# Side-chain changes in a minibinder against a DUF4440 protein

The target is a DUF4440 domain-containing protein from Catellatospora.

Target sequence: MTIWDELTVEQLAVVHTTIDEAELCHVIGEWDLRANRLPSGAGHHPSTLTHEERCALIPRFASVVADMVERGLVEVREPYYDQGWHDGDPMTPAAISALHDPHAWTRHEDGTHRTIWLTVTDHWLTLAHPA

Starting binder, 63 residues: MKRLEMRRKRLKKSIKILKAIAETHPDKREEILKIIEEAEKAEDEESIRKARKKIKNFVWRFR

Here is the predicted structure of the unmutated complex.
């Protein structure tokens, strides 16, 4: 029995996102693919959600990700450039829970989306191993 | 707009995820080790992308 057996479908989508594109803007699409049992693939995959539907889901997934950060399962950072590349400081659960900006949660073809990375923590990895 | 260094870091984390699965599922260990071997050799952007896709496809089938 490992953490894999304890995750909700929303939490699984977060973990799967860390393996692929690893950006917050892909979480909702990953969940949609999984909920509809669509084939996963690197890059683009068909999603049944409109932009408006993705935006309506933002508070739900902000809460899911914030909870996972609070439990030490994932870490979220917004990288920036300032005389070189910086990963950014870990975002707090409160900051993530309040993060409802569509530019953080959806991809925009004009490049205006925010790049916010997520990864599983070492703590998650210990829970993925047997005791 | 991802830096190669960050993509390498993400690939390394994904390899750790595969290793954890191999520890708990011996029946999948041989397949996982082959994927890890290819991923550990990946150094350029194209090979990193290919390795990432293989890891993702395996984990999708796993859970």
């Amino acid at each position: 029995m490992t953490i894999w057996d304890e995750l909700t479908v929303e939490q699984l989508a977060v973990v799967h996102t860390t393996i692929d594109e690893a950006e917050l803007c892909h979480v909702i699409g990953e969940w949609d693919l999984r909920a509809n049992r669509l084939p996963s693939g690197a890059g683009h995959h068909p999603s049944t959600l409109t932009h408006e539907e993705r935006c309506a889901l933002i508070p739900r997934f902000a809460s899911v990700v914030a909870d996972m950060v609070e439990r030490g399962l994932v870490e979220v950072r917004e990288p920036y450039y300032d005389q070189g590349w910086h990963d950014g400081d870990p975002m707090t659960p409160a900051a993530i829970s309040a993060l409802h900006d569509p530019h953080a949660w959806t991809r925009h073809e004009d490049g205006t989306h925010r790049t916010i990375w997520l990864t599983v923590t070492d703590h998650w990895l210990t829970l993925a191993h047997p005791a | 707009m991802k830096r190669l260094e960050m993509r390498r870091k993400r690939l390394k984390k994904s390899i750790k995820i595969l290793k954890a699965i191999a520890e708990t599922h011996p029946d999948k260990r041989e397949e996982i080790l082959k994927i890890i071997e290819e991923a550990e050799k990946a150094e350029d952007e194209e090979s990193i992308r290919k390795a990432r896709k293989k890891i993702k496809n395996f984990v999708w089938r796993f859970r």

None of these binders was made or assayed, so every structure and binding effect is a prediction.

## 1. Ser14 to Thr, Arg63 to Met

In the starting binder, the first parent, Ser14 in helix 1 grazes target Thr18 and Ile19. The C-terminal Arg63 lies against target Trp4 and forms a salt bridge with Asp5. With these mutations, affinity will probably fall sharply. Thr14 meets target Ile19 and Met63 retains Trp4, but uncharged methionine cannot pair with Asp5, which may contribute.

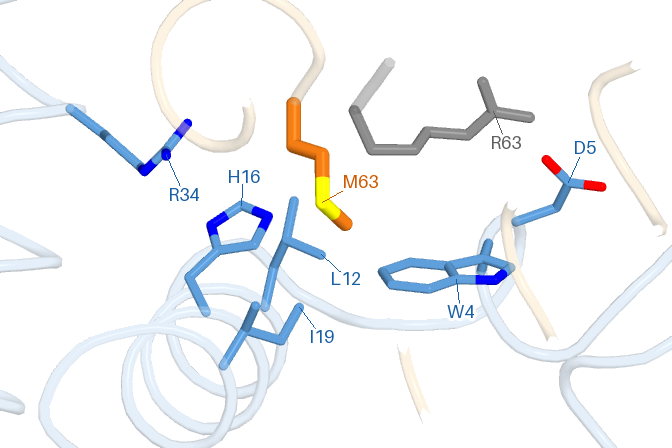
Arg63 to Met near target Trp4, Asp5 and His16, with the old side chain gray, the new orange and target residues blue. Here and below, any dashes link polar atoms that lie close in one sampled model; the text goes by what most predictions agree on, which may be fewer bonds.

## 2. Arg3 to Phe, Lys56 to Gln

Arg3 has no steady partner, while Lys56 in helix 3 contacts target His16, Ile19 and Asp20 and pairs with Glu30. This variant is probably a much worse binder. Phe3 finds no partner, Gln56 hydrogen-bonds to target Asp20, and the binder shifts. Losing the charge pair with target Glu30 may loosen helix 3.

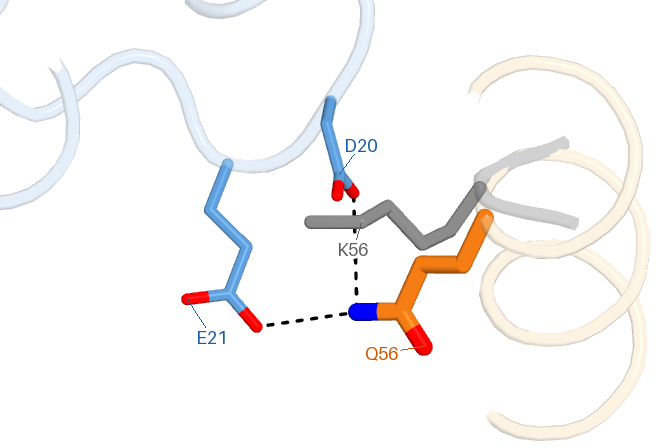
Lys56 to Gln near target Asp20 and Glu21, with the old binder laid onto the new pose.

## 3. Ile17 to Met, Ala20 to Lys, Arg52 to Asn

In helix 1, Ile17 nestles among target Trp4, Ile19, Val120 and Trp124, and Ala20 meets Ala128 and His129. Arg52 in helix 3 pairs with target Asp20 and Glu21. Predicted association is strongly disfavored relative to the parent. Met17 reaches only target Trp4 and Leu125, Lys20 loses Ala128, and Asn52 forms no salt bridges. Poorer hydrophobic packing is one plausible cause.

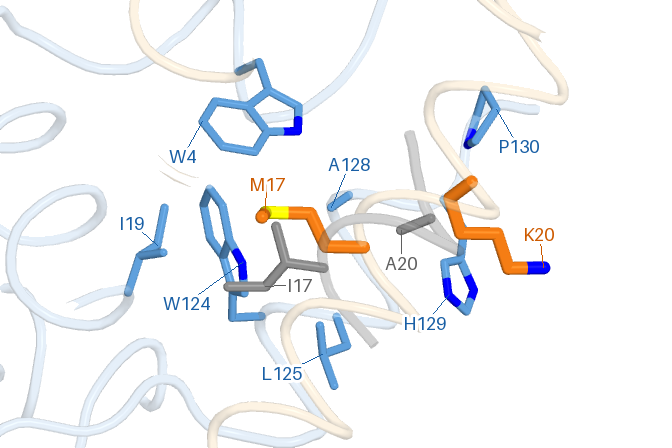
Ile17 to Met and Ala20 to Lys near target Trp4, Trp124, Leu125 and His129.

## 4. Arg10 to Tyr, Ala20 to Gln, Phe62 to Asp

Arg10 in helix 1 touches target Ala22 and Trp117 and hydrogen-bonds to the Glu21 backbone. Ala20 faces target Ala128, and Phe62 in helix 3 rests on target Trp4. Judged against the parent, these mutations greatly diminish predicted binding. No reliable pose emerges. A carboxylate beside target Trp4 could be costly, but no single mutation can be blamed.

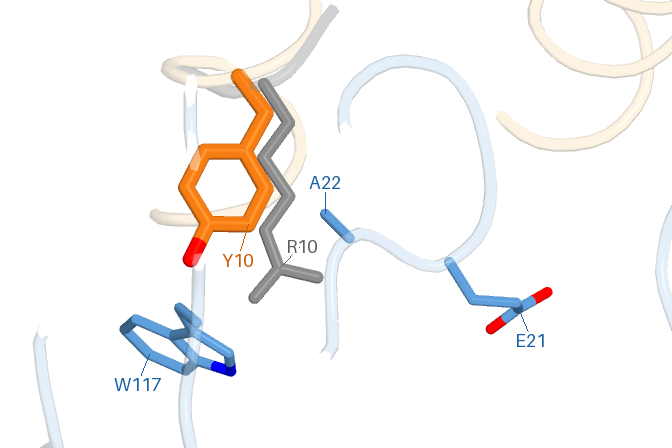
Arg10 to Tyr near target Glu21, Ala22 and Trp117, with the variant laid onto the earlier pose.

## 5. Ala20 to Lys, Ile21 to Met

Ala20 contacts target Ala128 and His129, and neighboring Ile21 contacts target Trp4. The expected outcome is a large loss of binding. Lys20 meets target Leu125 and His129, while Met21 moves to target Ile19. The binder shifts, detaching its Lys13 from target Val120 and Asp122. Longer side chains may not fit this face of helix 1.

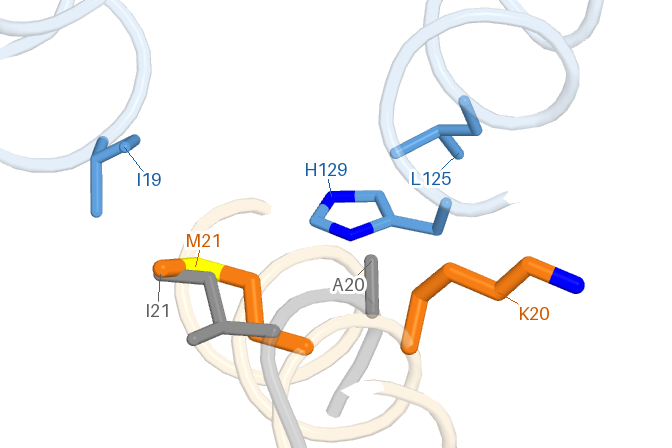
Ala20 to Lys and Ile21 to Met near target Ile19, Leu125 and His129, with the old binder laid onto the new pose.

## 6. Lys16 to Met, Arg52 to Tyr, Lys56 to Met

Lys16 in helix 1 leans on target Leu125, while Arg52 and Lys56 pair with target Asp20, Glu21 and Glu30. With all three replaced, affinity will probably drop steeply. The complex cannot be modelled with confidence. Removing three positive charges may be too much for this acidic target.

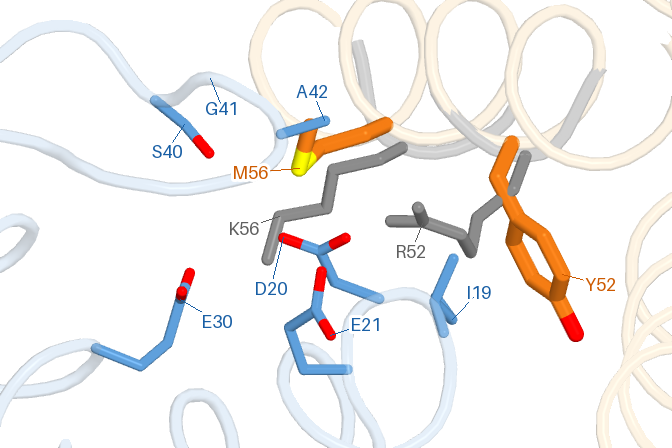
Lys56 to Met and Arg52 to Tyr near target Asp20, Glu21 and Glu30, with the variant laid onto the earlier pose.

## 7. Met6 to Arg, Arg52 to Leu

Met6 in helix 1 lies on target Trp117, and Arg52 bridges to target Asp20 and Glu21. This variant is probably a better binder and becomes the parent. Arg6 keeps target Trp117, Leu52 merely brushes Ile19 and Asp20, and the binder's Arg10 now contacts those two residues. The contacts do not clearly explain the gain, but the salt bridges from position 52 appear dispensable.

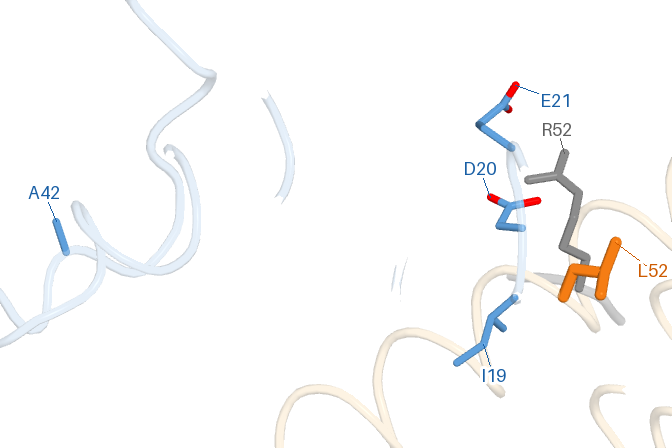
Arg52 to Leu near target Ile19, Asp20 and Glu21.

## 8. Arg10 to Lys, Arg63 to His

In this parent, Arg10 contacts target Ile19, Asp20 and Ala22, while Arg63 touches target Trp4 and makes a backbone hydrogen bond with Arg34. The variant's predicted association is far less favorable than the parent's. His63 preserves both interactions, but Lys10 only skims target Glu21 and Ala22, and the binder's Phe62 leaves Trp4. Looser packing at both sites may be responsible.

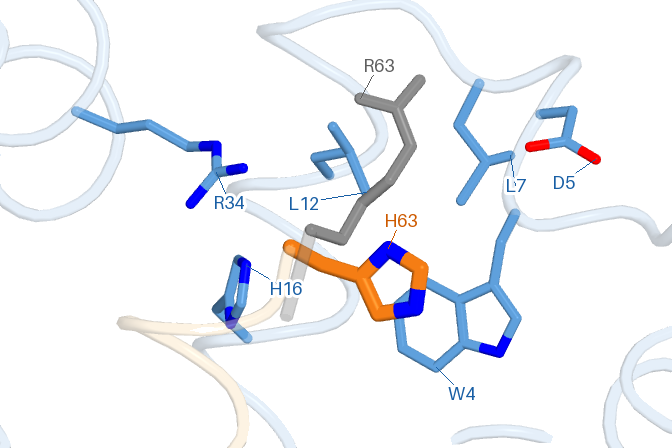
Arg63 to His near target Trp4, Asp5 and Arg34.

## 9. Ile21 to Trp, Phe62 to Trp, Arg63 to Met

All three original residues contact target Trp4. Compared with the parent, the mutations severely weaken predicted binding. No dependable pose is found, perhaps because two added indole rings crowd the target's tryptophan.

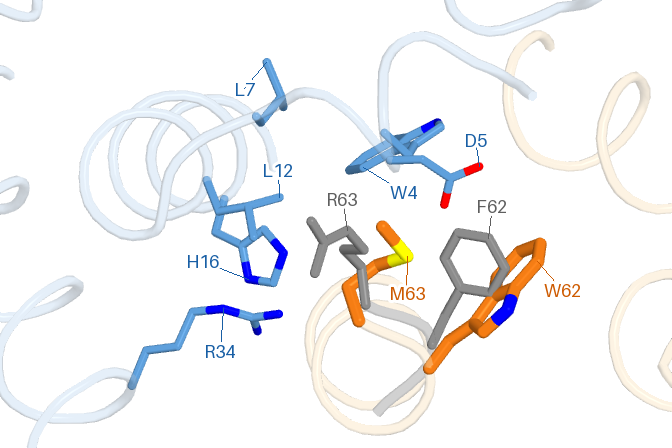
Arg63 to Met and Phe62 to Trp near target Trp4, Asp5 and His16.

## 10. Met1 to Ser, Arg10 to Gln, Lys19 to Glu

The N-terminal Met1 has no steady partner, Arg10 lies over target Ile19, Asp20 and Ala22, and Lys19 in helix 1 grazes target His129. The predicted outcome is a gain in binding, and all three mutations enter the parent. Ser1 and Glu19 make no lasting contacts. Gln10 hydrogen-bonds to the backbone of target Thr18, Ile19 and Asp20, and the binder's Arg7 also bonds to the Asp20 backbone. Glutamine's amide, which both donates and accepts hydrogen bonds, probably suits this exposed backbone, though its contribution is not isolated.

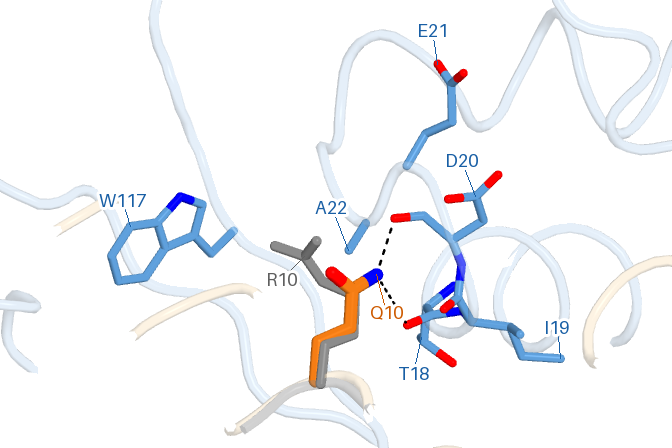
Arg10 to Gln near target Thr18, Ile19 and Asp20.

## 11. Gln10 to Lys, Trp60 to Pro

Gln10 bonds to the target backbone, and Trp60 in helix 3 rests against target Arg37 and Leu38. With both replaced, affinity will probably decline markedly. Of its backbone partners, position 10 keeps only target Asp20, while Pro60 contacts target His16 and Arg37. Proline lacks a backbone NH and may distort the helix end.

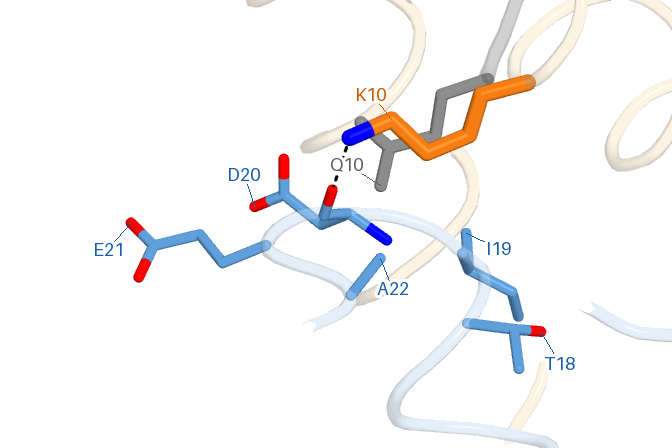
Gln10 to Lys near target Thr18, Ile19 and Asp20.

## 12. Ile21 to Tyr, Lys53 to His, Trp60 to Leu

Ile21 touches target Trp4, Lys53 in helix 3 skims target Asp20, and Trp60 covers target Arg37 and Leu38. The variant probably binds far more weakly. Tyr21 and His53 keep their partners, but Leu60 moves to target His16. The binder's Phe62 and Arg63 lose target Trp4, and Arg63 approaches the like-charged target Arg34. Tryptophan's bulk may help position the binder's C terminus.

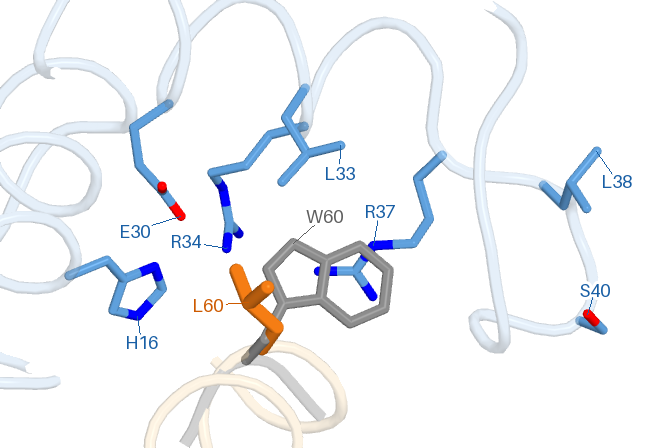
Trp60 to Leu near target His16, Arg34, Arg37 and Leu38.

## 13. Arg7 to Leu, Val59 to Ile

Arg7 in helix 1 bonds to the backbone of target Asp20, and Val59 in helix 3 sits among target Trp4, His16 and Ile19. Predicted association is about on par with the parent, which is retained. Leu7 has no steady contact, and Ile59 keeps all three partners. The site apparently accommodates an extra carbon, and the Arg7 bond seems expendable.

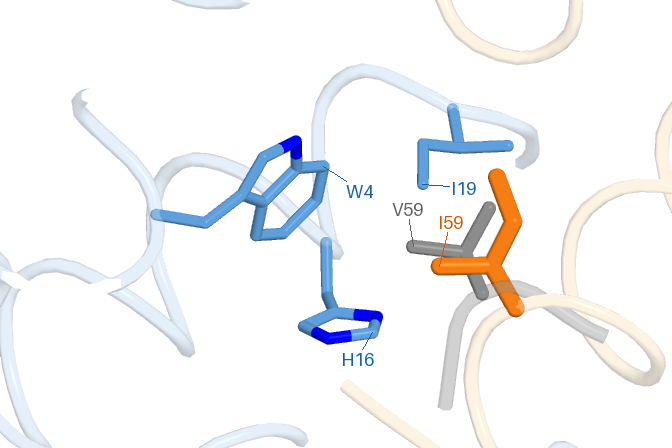
Val59 to Ile near target Trp4, His16 and Ile19.

## 14. Lys2 to Ala, Arg63 to Leu

Lys2, early in helix 1, touches target Trp85, and Arg63 engages target Trp4, Asp5 and Arg34. Against the parent, these mutations substantially reduce predicted binding. Ala2 loses its contact. Leu63 meets target Trp4 and Leu12 but gives up both the salt bridge and the backbone bond, for which nonpolar contact may not compensate.

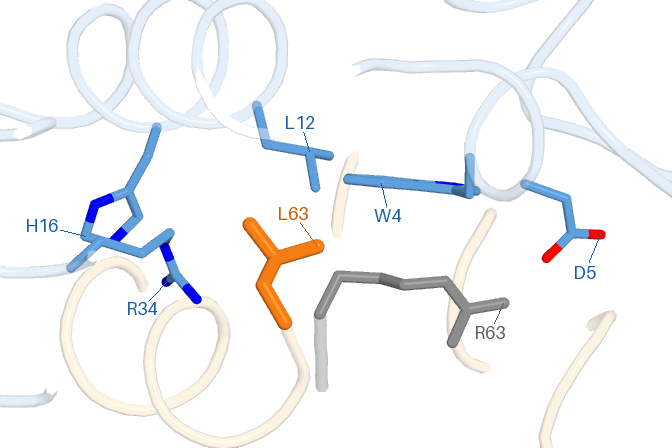
Arg63 to Leu near target Trp4, Asp5, Leu12 and Arg34.

## 15. Gln10 to Val, Arg63 to Asp

Gln10 bonds to the backbone of target Thr18 through Asp20, and Arg63 pairs with target Asp5. The expected outcome is a loss of binding, though milder than the earlier losses. Val10 touches target Ile19 and Ala22 without hydrogen bonds. Asp63 bonds to target His16 but cannot pair with Asp5. Either sacrifice could account for the decline.

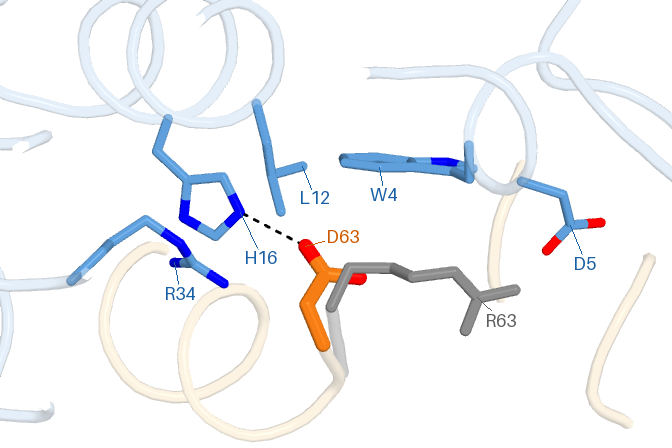
Arg63 to Asp near target Trp4, Asp5 and His16.

## 16. Gln10 to Tyr, Arg61 to Asp

Gln10 holds the same stretch of target backbone, while Arg61 in helix 3 has no steady partner. With these mutations, affinity will probably rise, and both are kept. Asp61 also lacks a steady partner. Tyr10 contacts target Thr18, Ala22, Trp117, Leu118 and Thr119 and hydrogen-bonds to the Leu118 backbone. A broad ring with a polar tip plausibly suits this strand, suggesting that the accompanying mutations or the different parent undermined Tyr10 in variant 4.

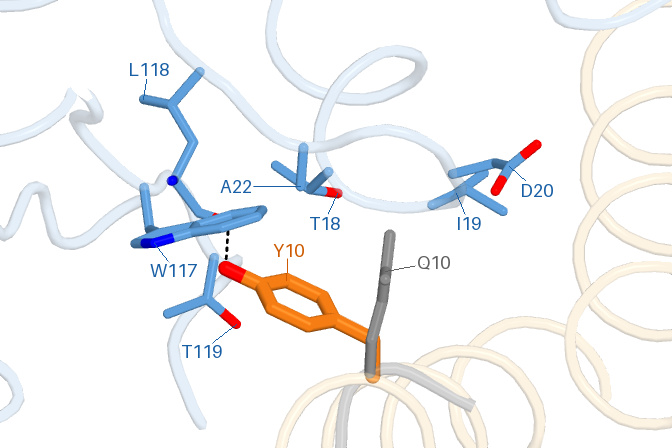
Gln10 to Tyr near target Thr18, Ala22, Trp117, Leu118 and Thr119.

## The final design and the target's preferences

Variant 16 is the best overall, with a confidently modelled interface and far better predicted binding than the start. It carries Ser1, Arg6, Tyr10, Glu19, Leu52 and Asp61.

Final binder: SKRLERRRKYLKKSIKILEAIAETHPDKREEILKIIEEAEKAEDEESIRKALKKIKNFVWDFR

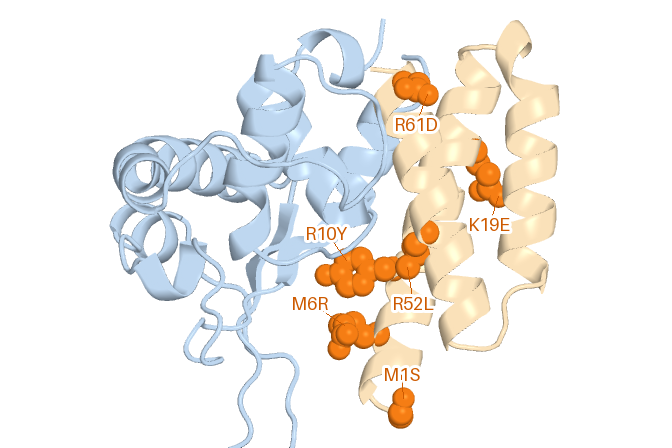
The final complex, with the target pale blue, the binder pale orange and side chains that differ from the start as orange spheres.

Since mutations always came in groups, individual preferences remain inferences. In helix 1, the predictions favor Tyr10 against the target strand at Trp117 to Thr119, with glutamine as an alternative that binds the Thr18 to Asp20 backbone. They also favor keeping a small Ala20 by target Ala128. The binder's Lys9 and Lys13, never varied, pair with target Asp87 and Asp122.

Target Trp4 and Ile19 call for hydrophobic partners, supplied by the binder's Ile17, Ile21, Ile55, Phe62 and valine or isoleucine at 59. The predictions also favor a large aromatic Trp60, and positive charges at 56 and 63 facing target Glu30 and Asp5, whereas position 52 accepts leucine.

They weigh against lysine at binder position 10, longer side chains at 20 and 21, smaller ones at 60, extra bulk or negative charge at 62, and replacing Lys56 or Arg63.